The target is the UPF0029 domain-containing protein from Phytophthora kernoviae, here possibly one domain of it.

Target sequence: MAIIRRSGVKLGPGGLIRAYGAAAQEVLEQAEIIDKVPTQFLRVRTSFSYVDVVKRACEHFTAEFVSQEFTQDATFTLSVPVHNTTQFVDFVKTKSSGRVEVEEL

Starting antibody, heavy and light variable chains, each numbered sequentially: VH: QVQLQQSGAELVRAGSSVKMSCKASGYTETLEYFNWVKQRPGQGLEWIGYIVLQSGYTSYNEKFKGKTTLTVDRSSSTAYMQLRSLTSEDAAVYFCARNTITFGRGTFYYEESWGQGTTLTVSS VL: DIQMTQTTSSLSASLGDRVTISCRASQDIFNDLNWYQQKPDGTVKLLIYYAKRLESGVPSRFSGSGSGTDYSLTISNLEHEDIATYFCQQLLDGVYTFGGGTKLEIK

Here is the predicted structure of the unmutated complex.
Amino acid sequence: MAIIRRSGVKLGPGGLIRAYGAAAQEVLEQAEIIDKVPTQFLRVRTSFSYVDVVKRACEHFTAEFVSQEFTQDATFTLSVPVHNTTQFVDFVKTKSSGRVEVEEL
Amino acid sequence: QVQLQQSGAELVRAGSSVKMSCKASGYTETLEYFNWVKQRPGQGLEWIGYIVLQSGYTSYNEKFKGKTTLTVDRSSSTAYMQLRSLTSEDAAVYFCARNTITFGRGTFYYEESWGQGTTLTVSS
Amino acid sequence: DIQMTQTTSSLSASLGDRVTISCRASQDIFNDLNWYQQKPDGTVKLLIYYAKRLESGVPSRFSGSGSGTDYSLTISNLEHEDIATYFCQQLLDGVYTFGGGTKLEIK
């Protein structure tokens, strides 16, 4: 299966097939990112001081918030592209001095 | 537009303490940080610390850790800042600012609003 | 602590001008930077968050740019209501540091 990358565009079930056929022509049209990349869930727990680090990591690495719980800590369930997971984890760990906990689900 | 109401101006004797308030109105399923900011006459903005409404979690600028205590009353959506052992250096306008993060599916929304400020005057 | 530097403390410009206010961080802050406007009456308002995102209700003549350690606020088509002091603030390390401010005046 071929993955066609298009800037900022998410394709439905038939779109991937159509986009594969159109890849030879894509040079002549707008470049759009196709959201066909496999994702996985991460559970992230952090003190409230590092919530902004998690938010920025999501922006940088195309992760999405799925759910959250606020108790003594902030706990997030995120959907993160598999190919970005190592970088996401490295980013949050580095910027929090190891205080952000990440669990792959 | 003001959604935060700060308590009125204070004139307080040096050496004593003062407690000022910041009341928010209207909120949803959100995460709320109440930040406090000091501004002395003719000077810039200096961050004091914040408190999280939902948990009571606090973070302080180290300069203010022995000077300030932040608390919240969750039932009234009111944040409090107490300053102790007042000196002339504490005379300033004190702002509260509420940072609200609302989480939706796949995204989040950020909103920040500032109170009008509370003027503190310290008498000798 | 991360230091935020606004080298220009005061700036004069004419109505209709395009002005740029600079802010430099002592280290990479990964766009975790806000811009604030403080009017002469003391009122403070968030203009830009996450370096480039316009806060709701802020005129589109305001824009943010930059990355890494160097950030800018640009005001196009300057109006009288833009007379204010502008502050940057970093939010990366849990200690939220302001820049020293840039006072904007109209000639």

Every structure and every binding effect described here is computed by a model, and none has been measured in an experiment.

## Candidate 1: light L91D

The first substitution is L91D, in the third CDR loop of the light chain. It is predicted to weaken binding, so the starting design remains the running best. Neither version can be placed on the target with confidence, so there are no reliable contacts to explain the result. What changes for certain is the side chain: a greasy leucine gives way to a negatively charged aspartate.

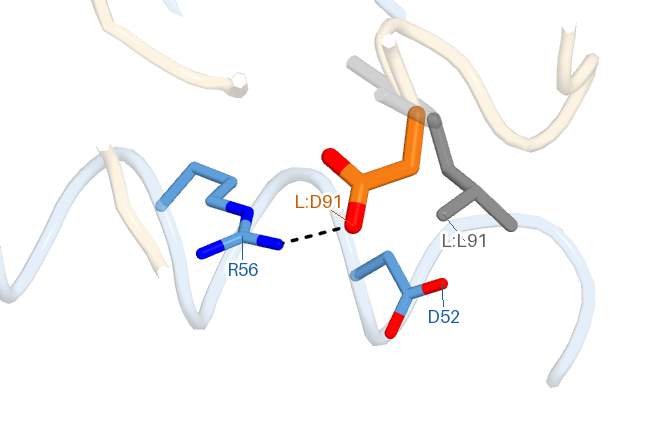
Close-up of light L91D, with the old side chain in gray, the new one in orange and target residues D52 and R56 in blue. Here and below, any dashes link polar atoms that lie close in one sampled model; the description keeps to bonds found in a majority of the models.

## Candidate 2: heavy T107G

T107G lies in the third CDR loop of the heavy chain and trims threonine to glycine. This candidate is predicted to strengthen binding, and it becomes the running best. The starting design has no dependable pose, but the new one does, with heavy G107 just grazing target F65. So slight a contact is unlikely to account for the gain. Glycine's small size and flexibility may help the loop settle, though that is only an inference.

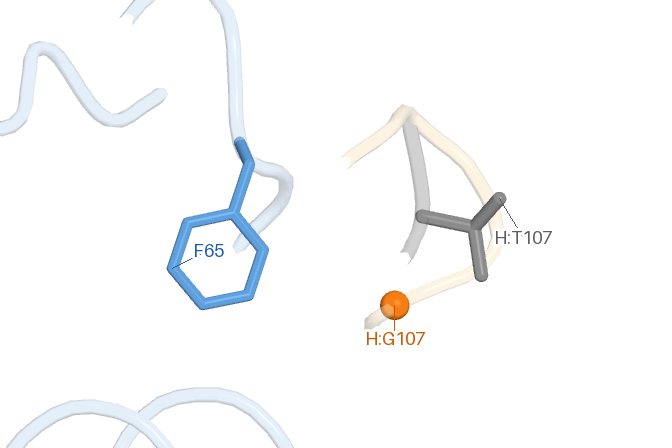
Close-up of heavy T107G beside target residue F65.

## Candidate 3: light G94T

G94T adds a side chain to the third light CDR loop. It is predicted to weaken binding by a large margin, and the running best is unchanged. In that design, light G94 forms a hydrogen bond, backbone to backbone, with target S49. With threonine, the model no longer finds a pose it trusts. Threonine still has a backbone, so the likelier problem is its added bulk where the two chains run close.

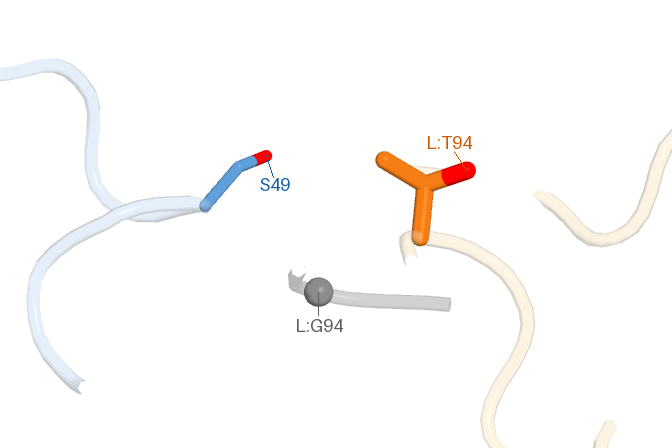
Close-up of light G94T near target residue S49, with the variant laid onto the earlier design's pose.

## Candidate 4: heavy G104D

G104D puts a negative charge into the third heavy CDR loop. Binding is predicted to weaken, and the candidate is set aside. Both glycine and aspartate make only marginal contact with target F65. The pose shifts, and the backbone of heavy F103 even gains a hydrogen bond to target Q68. These contacts do not explain the loss.

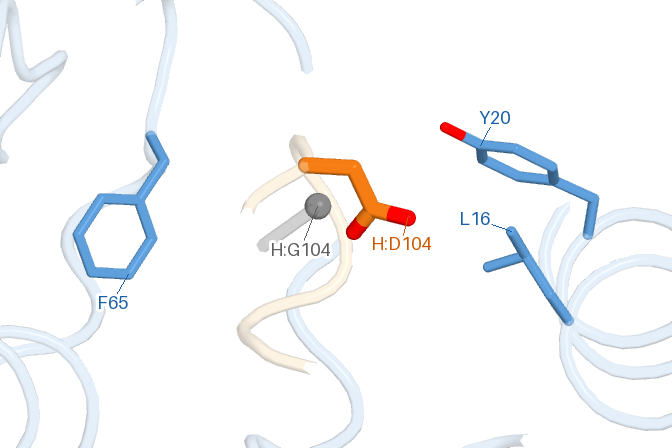
Close-up of heavy G104D with target residues L16, Y20 and F65, the old binder laid onto the new pose.

## Candidate 5: heavy Y33F

Y33F, in the first heavy CDR loop, removes a single hydroxyl group and keeps the aromatic ring. The model predicts much weaker binding, so the running best stands. There, the side chain of heavy Y33 hydrogen-bonds to the backbone of target F48 and also rests against that residue. Phenylalanine could still offer the ring but not the hydrogen bond, and the confident pose disappears. The hydroxyl therefore seems to matter a great deal.

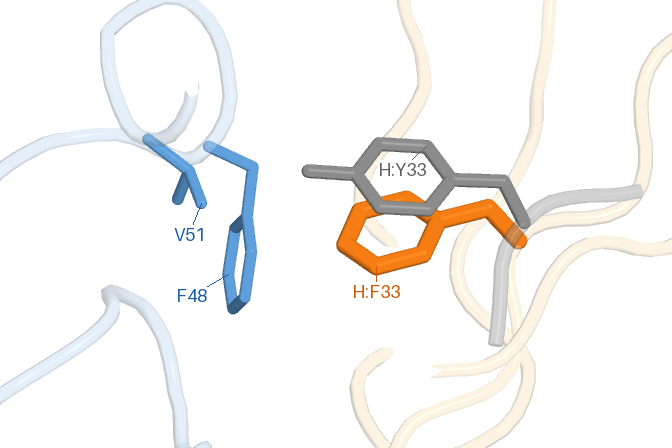
Close-up of heavy Y33F near target residues F48 and V51, with the variant laid onto the earlier design's pose.

## Candidate 6: light F30D/D32H

Two substitutions in the first light CDR loop are made together, F30D and D32H. The pair is predicted to weaken binding greatly and is not carried forward. In the running best, light F30 lies against target R56 and K95, while light D32 sits near target D52, negative beside negative. The double variant has no reliable pose. Losing the aromatic surface of F30 may be the cost, but the two changes cannot be separated here.

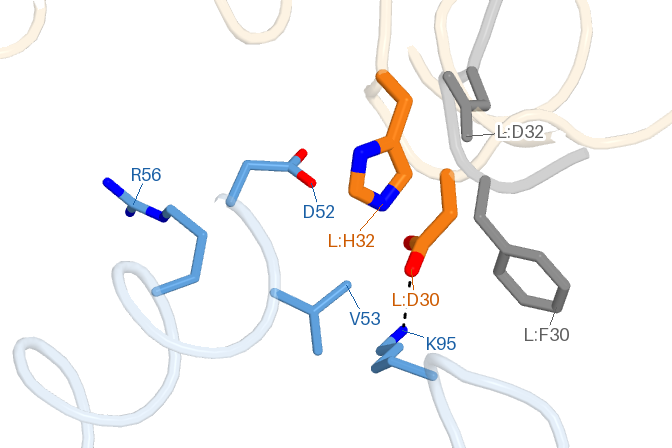
Close-up of light D32H and F30D with target residues D52, V53, R56 and K95.

## Candidate 7: heavy V52F

V52F enlarges a side chain in the second heavy CDR loop. It is predicted to weaken binding severely, leaving the running best in place. Heavy V52 nestles against target F48, and no trustworthy pose survives the change. Both side chains are hydrophobic, so size is the plainer suspect: phenylalanine may be too large for the space valine fills.

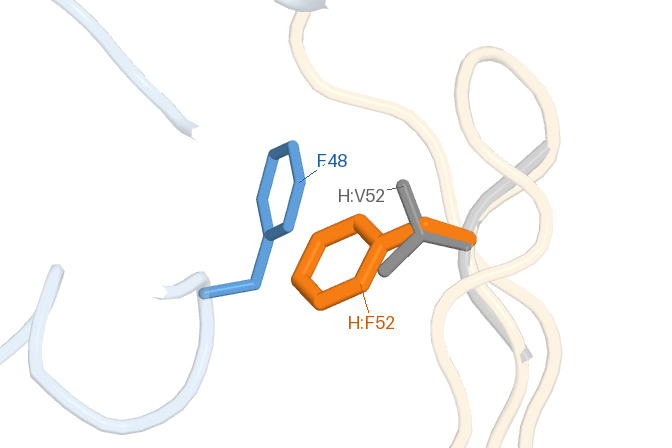
Close-up of heavy V52F near target residue F48, with the variant laid onto the earlier design's pose.

## Candidate 8: heavy T30I/F103W

This candidate joins T30I, in the first heavy CDR loop, with F103W, in the third. Together they are predicted to cost a great deal of binding, and neither is kept. Heavy T30 has no lasting contact with the target. Heavy F103 is far busier, lying among target K55, F65, Q68, F70 and F76. The double variant gives no dependable pose. Tryptophan's extra bulk in that crowded spot is a possible cause, but T30I cannot be ruled out.

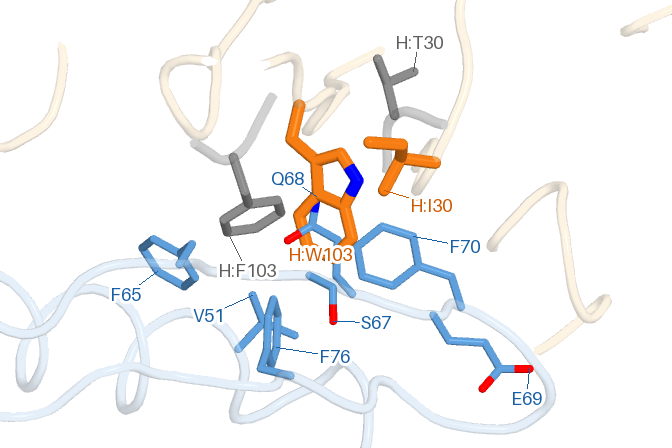
Close-up of heavy F103W and T30I with target residues V51, F65, S67, Q68, E69, F70 and F76, the variant laid onto the earlier design's pose.

## Candidate 9: heavy F103P

F103P changes that same third-loop position alone, from phenylalanine to proline. The prediction is again a large weakening, and the running best does not move. The contacts at stake are the same five target residues, three of them phenylalanines. Proline has no aromatic ring to offer them, which probably contributes to the loss of a confident pose.

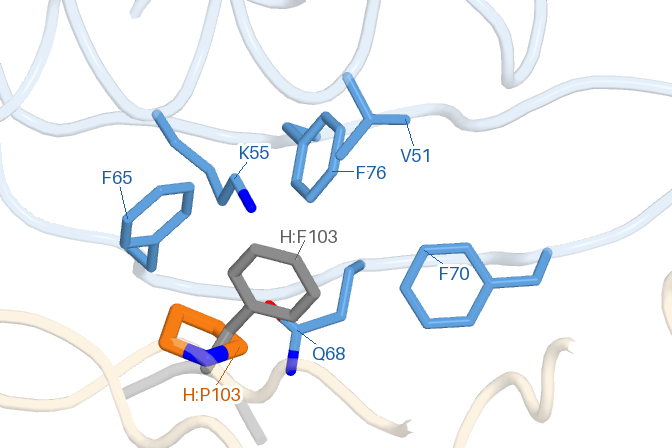
Close-up of heavy F103P with target residues V51, K55, F65, Q68, F70 and F76, the variant laid onto the earlier design's pose.

## Candidate 10: heavy Y57R

Y57R swaps an aromatic residue for a positively charged one in the second heavy CDR loop. Binding is predicted to be much weaker, and the substitution is dropped. Heavy Y57 lies against target S47 and F48 and hydrogen-bonds to target S49. Arginine can form hydrogen bonds too, but it lacks the aromatic ring and adds charge beside a greasy residue, a likely reason that no firm pose remains.

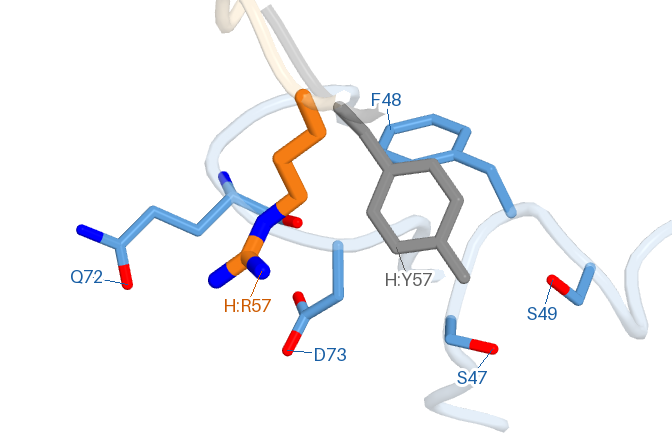
Close-up of heavy Y57R with target residues S47, F48, S49, Q72 and D73, the variant laid onto the earlier design's pose.

## Candidate 11: light D93Y

D93Y replaces an acid with an aromatic residue in the third light CDR loop. It is predicted to strengthen binding and becomes the new running best. Light D93 touches target Y50 and its backbone hydrogen-bonds to target D52, but its negative charge also sits near that aspartate's. After a shift in pose, light Y93 reaches target Y50, V53 and K95, and its side chain hydrogen-bonds to the backbone of K95. Trading a like-charge neighbor for broader aromatic contact plausibly accounts for the gain.

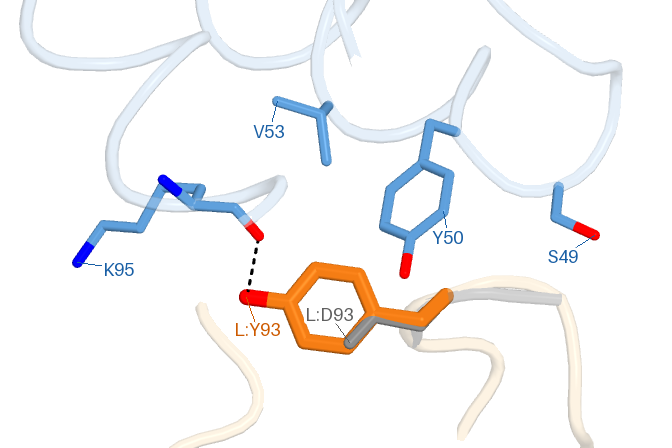
Close-up of light D93Y with target residues S49, Y50, V53 and K95, the old binder laid onto the new pose.

## Candidate 12: heavy Y110E

Y110E brings a negative charge to the far end of the third heavy CDR loop. Here binding is predicted to strengthen by a large margin, and the variant takes over as the running best. Heavy Y110 already touches and hydrogen-bonds to target K55. Heavy E110 forms a salt bridge with that lysine and also touches target K10, though it lies near the like charge of target D52. The pose shifts: light F30 loses its contact with target K95, and light R53 comes close to target R56, positive near positive. The new charge pairing with K55 is the likeliest benefit.

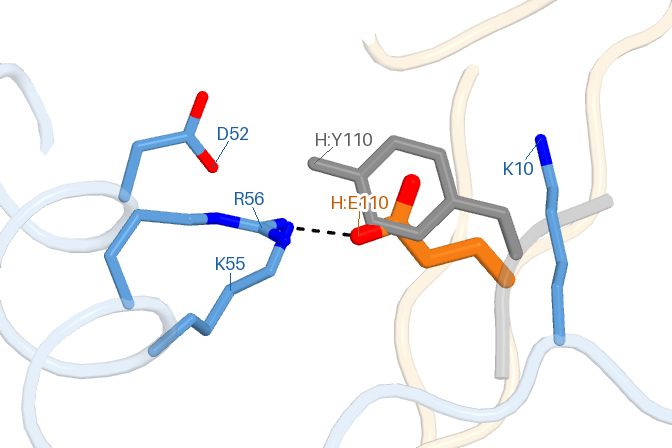
Close-up of heavy Y110E with target residues K10, D52, K55 and R56.

## Candidate 13: light L91D

L91D returns, now on the improved background. It is once more predicted to weaken binding, so the running best holds. This time the starting contact is visible: light L91 just brushes target D52, and aspartate keeps no stable contact. Elsewhere, heavy I101 gains contact with target K55, light D32 gains a salt bridge with target R56, and light R53 is no longer crowded by R56. Those apparent improvements do not rescue the candidate. An added acid near D52 may be unfavorable.

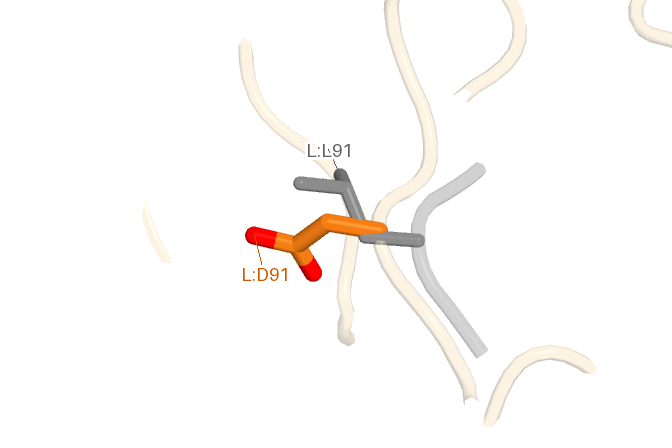
Close-up of light L91D, where no target residue is close enough to be drawn.

## Candidate 14: heavy N99R

N99R places a positive charge early in the third heavy CDR loop. Predicted binding is essentially unchanged, so the substitution is not adopted. Heavy N99 has no stable target contact, whereas heavy R99 forms a salt bridge with target D52. It also approaches target K55, another positive charge, which may offset the benefit. The pose shifts, heavy I101 gains contact with K55, and light D32 is no longer close to D52.

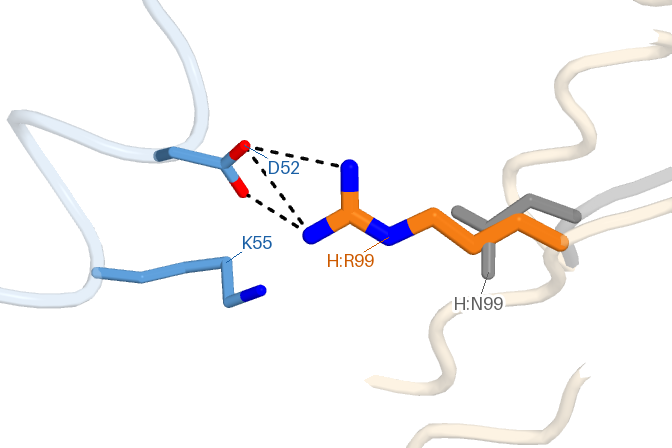
Close-up of heavy N99R with target residues D52 and K55.

## Candidate 15: heavy N99R/light D32N

The same N99R is now paired with D32N in the first light CDR loop. The pair is predicted to strengthen binding, and both substitutions enter the running best. Heavy R99 again bridges to target D52 and lies near K55. Light D32 had set its negative charge near D52; light N32 is neutral and lightly touches target D52, K55 and R56.

The pose shifts as well. Heavy Q54 now meets target F70, heavy I101 meets K55 and light F30 meets R56, while heavy Y50 loses its hydrogen bond to S49, heavy F108 leaves E59 and light Y50 leaves R56. Easing the negative charge around D52 may help, but D32N has not been tried alone.

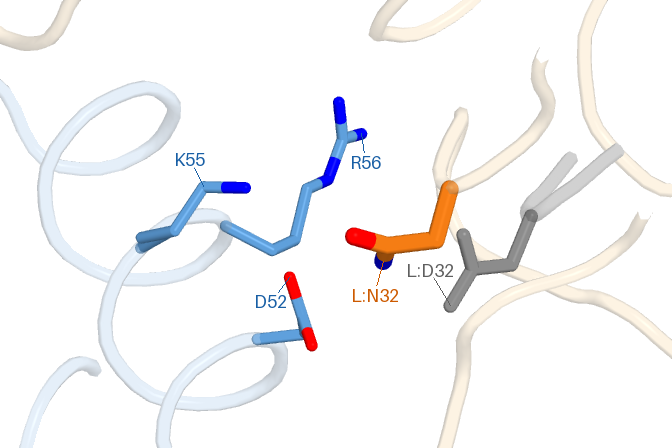
Close-up of light D32N with target residues D52, K55 and R56.

## Candidate 16: heavy L31Y/G106V

L31Y, in the first heavy CDR loop, is combined with G106V, in the third. The two are predicted to weaken binding greatly, and the running best is kept. Heavy L31 lies against target F48, V51 and F70, while heavy G106 has no lasting contact. The double variant has no reliable pose. Tyrosine may fit poorly in leucine's greasy setting, or valine may disturb the loop; the pair cannot say which.

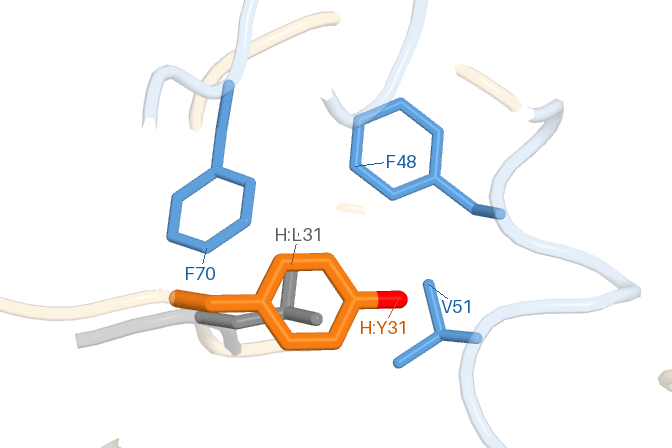
Close-up of heavy L31Y with target residues F48, V51 and F70, the variant laid onto the earlier design's pose.

## The overall best

Candidate 15 is the overall best, with predicted binding far stronger than the start's and a confidently modelled interface. It carries heavy N99R, T107G and Y110E with light D32N and D93Y.

Final antibody, heavy and light variable chains: VH: QVQLQQSGAELVRAGSSVKMSCKASGYTETLEYFNWVKQRPGQGLEWIGYIVLQSGYTSYNEKFKGKTTLTVDRSSSTAYMQLRSLTSEDAAVYFCARRTITFGRGGFYEEESWGQGTTLTVSS VL: DIQMTQTTSSLSASLGDRVTISCRASQDIFNNLNWYQQKPDGTVKLLIYYAKRLESGVPSRFSGSGSGTDYSLTISNLEHEDIATYFCQQLLYGVYTFGGGTKLEIK

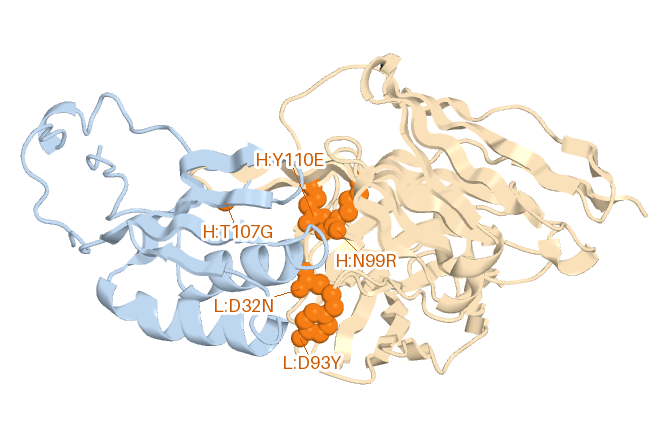
The whole final complex, with the target in pale blue, the binder in pale orange and the side chains that differ from the start as orange spheres.

## What this target wants from a binder

The predictions favor a snug, largely hydrophobic and aromatic heavy-chain surface around target F48 and F70. Y33 needs its hydroxyl as well as its ring, Y57 should stay tyrosine rather than arginine, and V52 should stay small. F103 belongs among target F65, F70 and F76: proline fails there alone, and tryptophan fails in company with T30I. Keeping L31 is prudent, though its only test was a paired one.

Charge matters most around the target helix carrying D52, K55 and R56. An acid at heavy 110 suits K55. An arginine at heavy 99 can pair with D52, but helps only alongside light D32N. On the light chain, the predictions favor tyrosine at 93 and leucine over aspartate at 91, and they advise against further acids near D52. Light F30 is best left aromatic, with the caution that it was changed only together with D32.

Small residues matter too. Light G94 should stay glycine beside S49, heavy G104 is better than aspartate for reasons the contacts do not show, and glycine at heavy 107 is favored over threonine.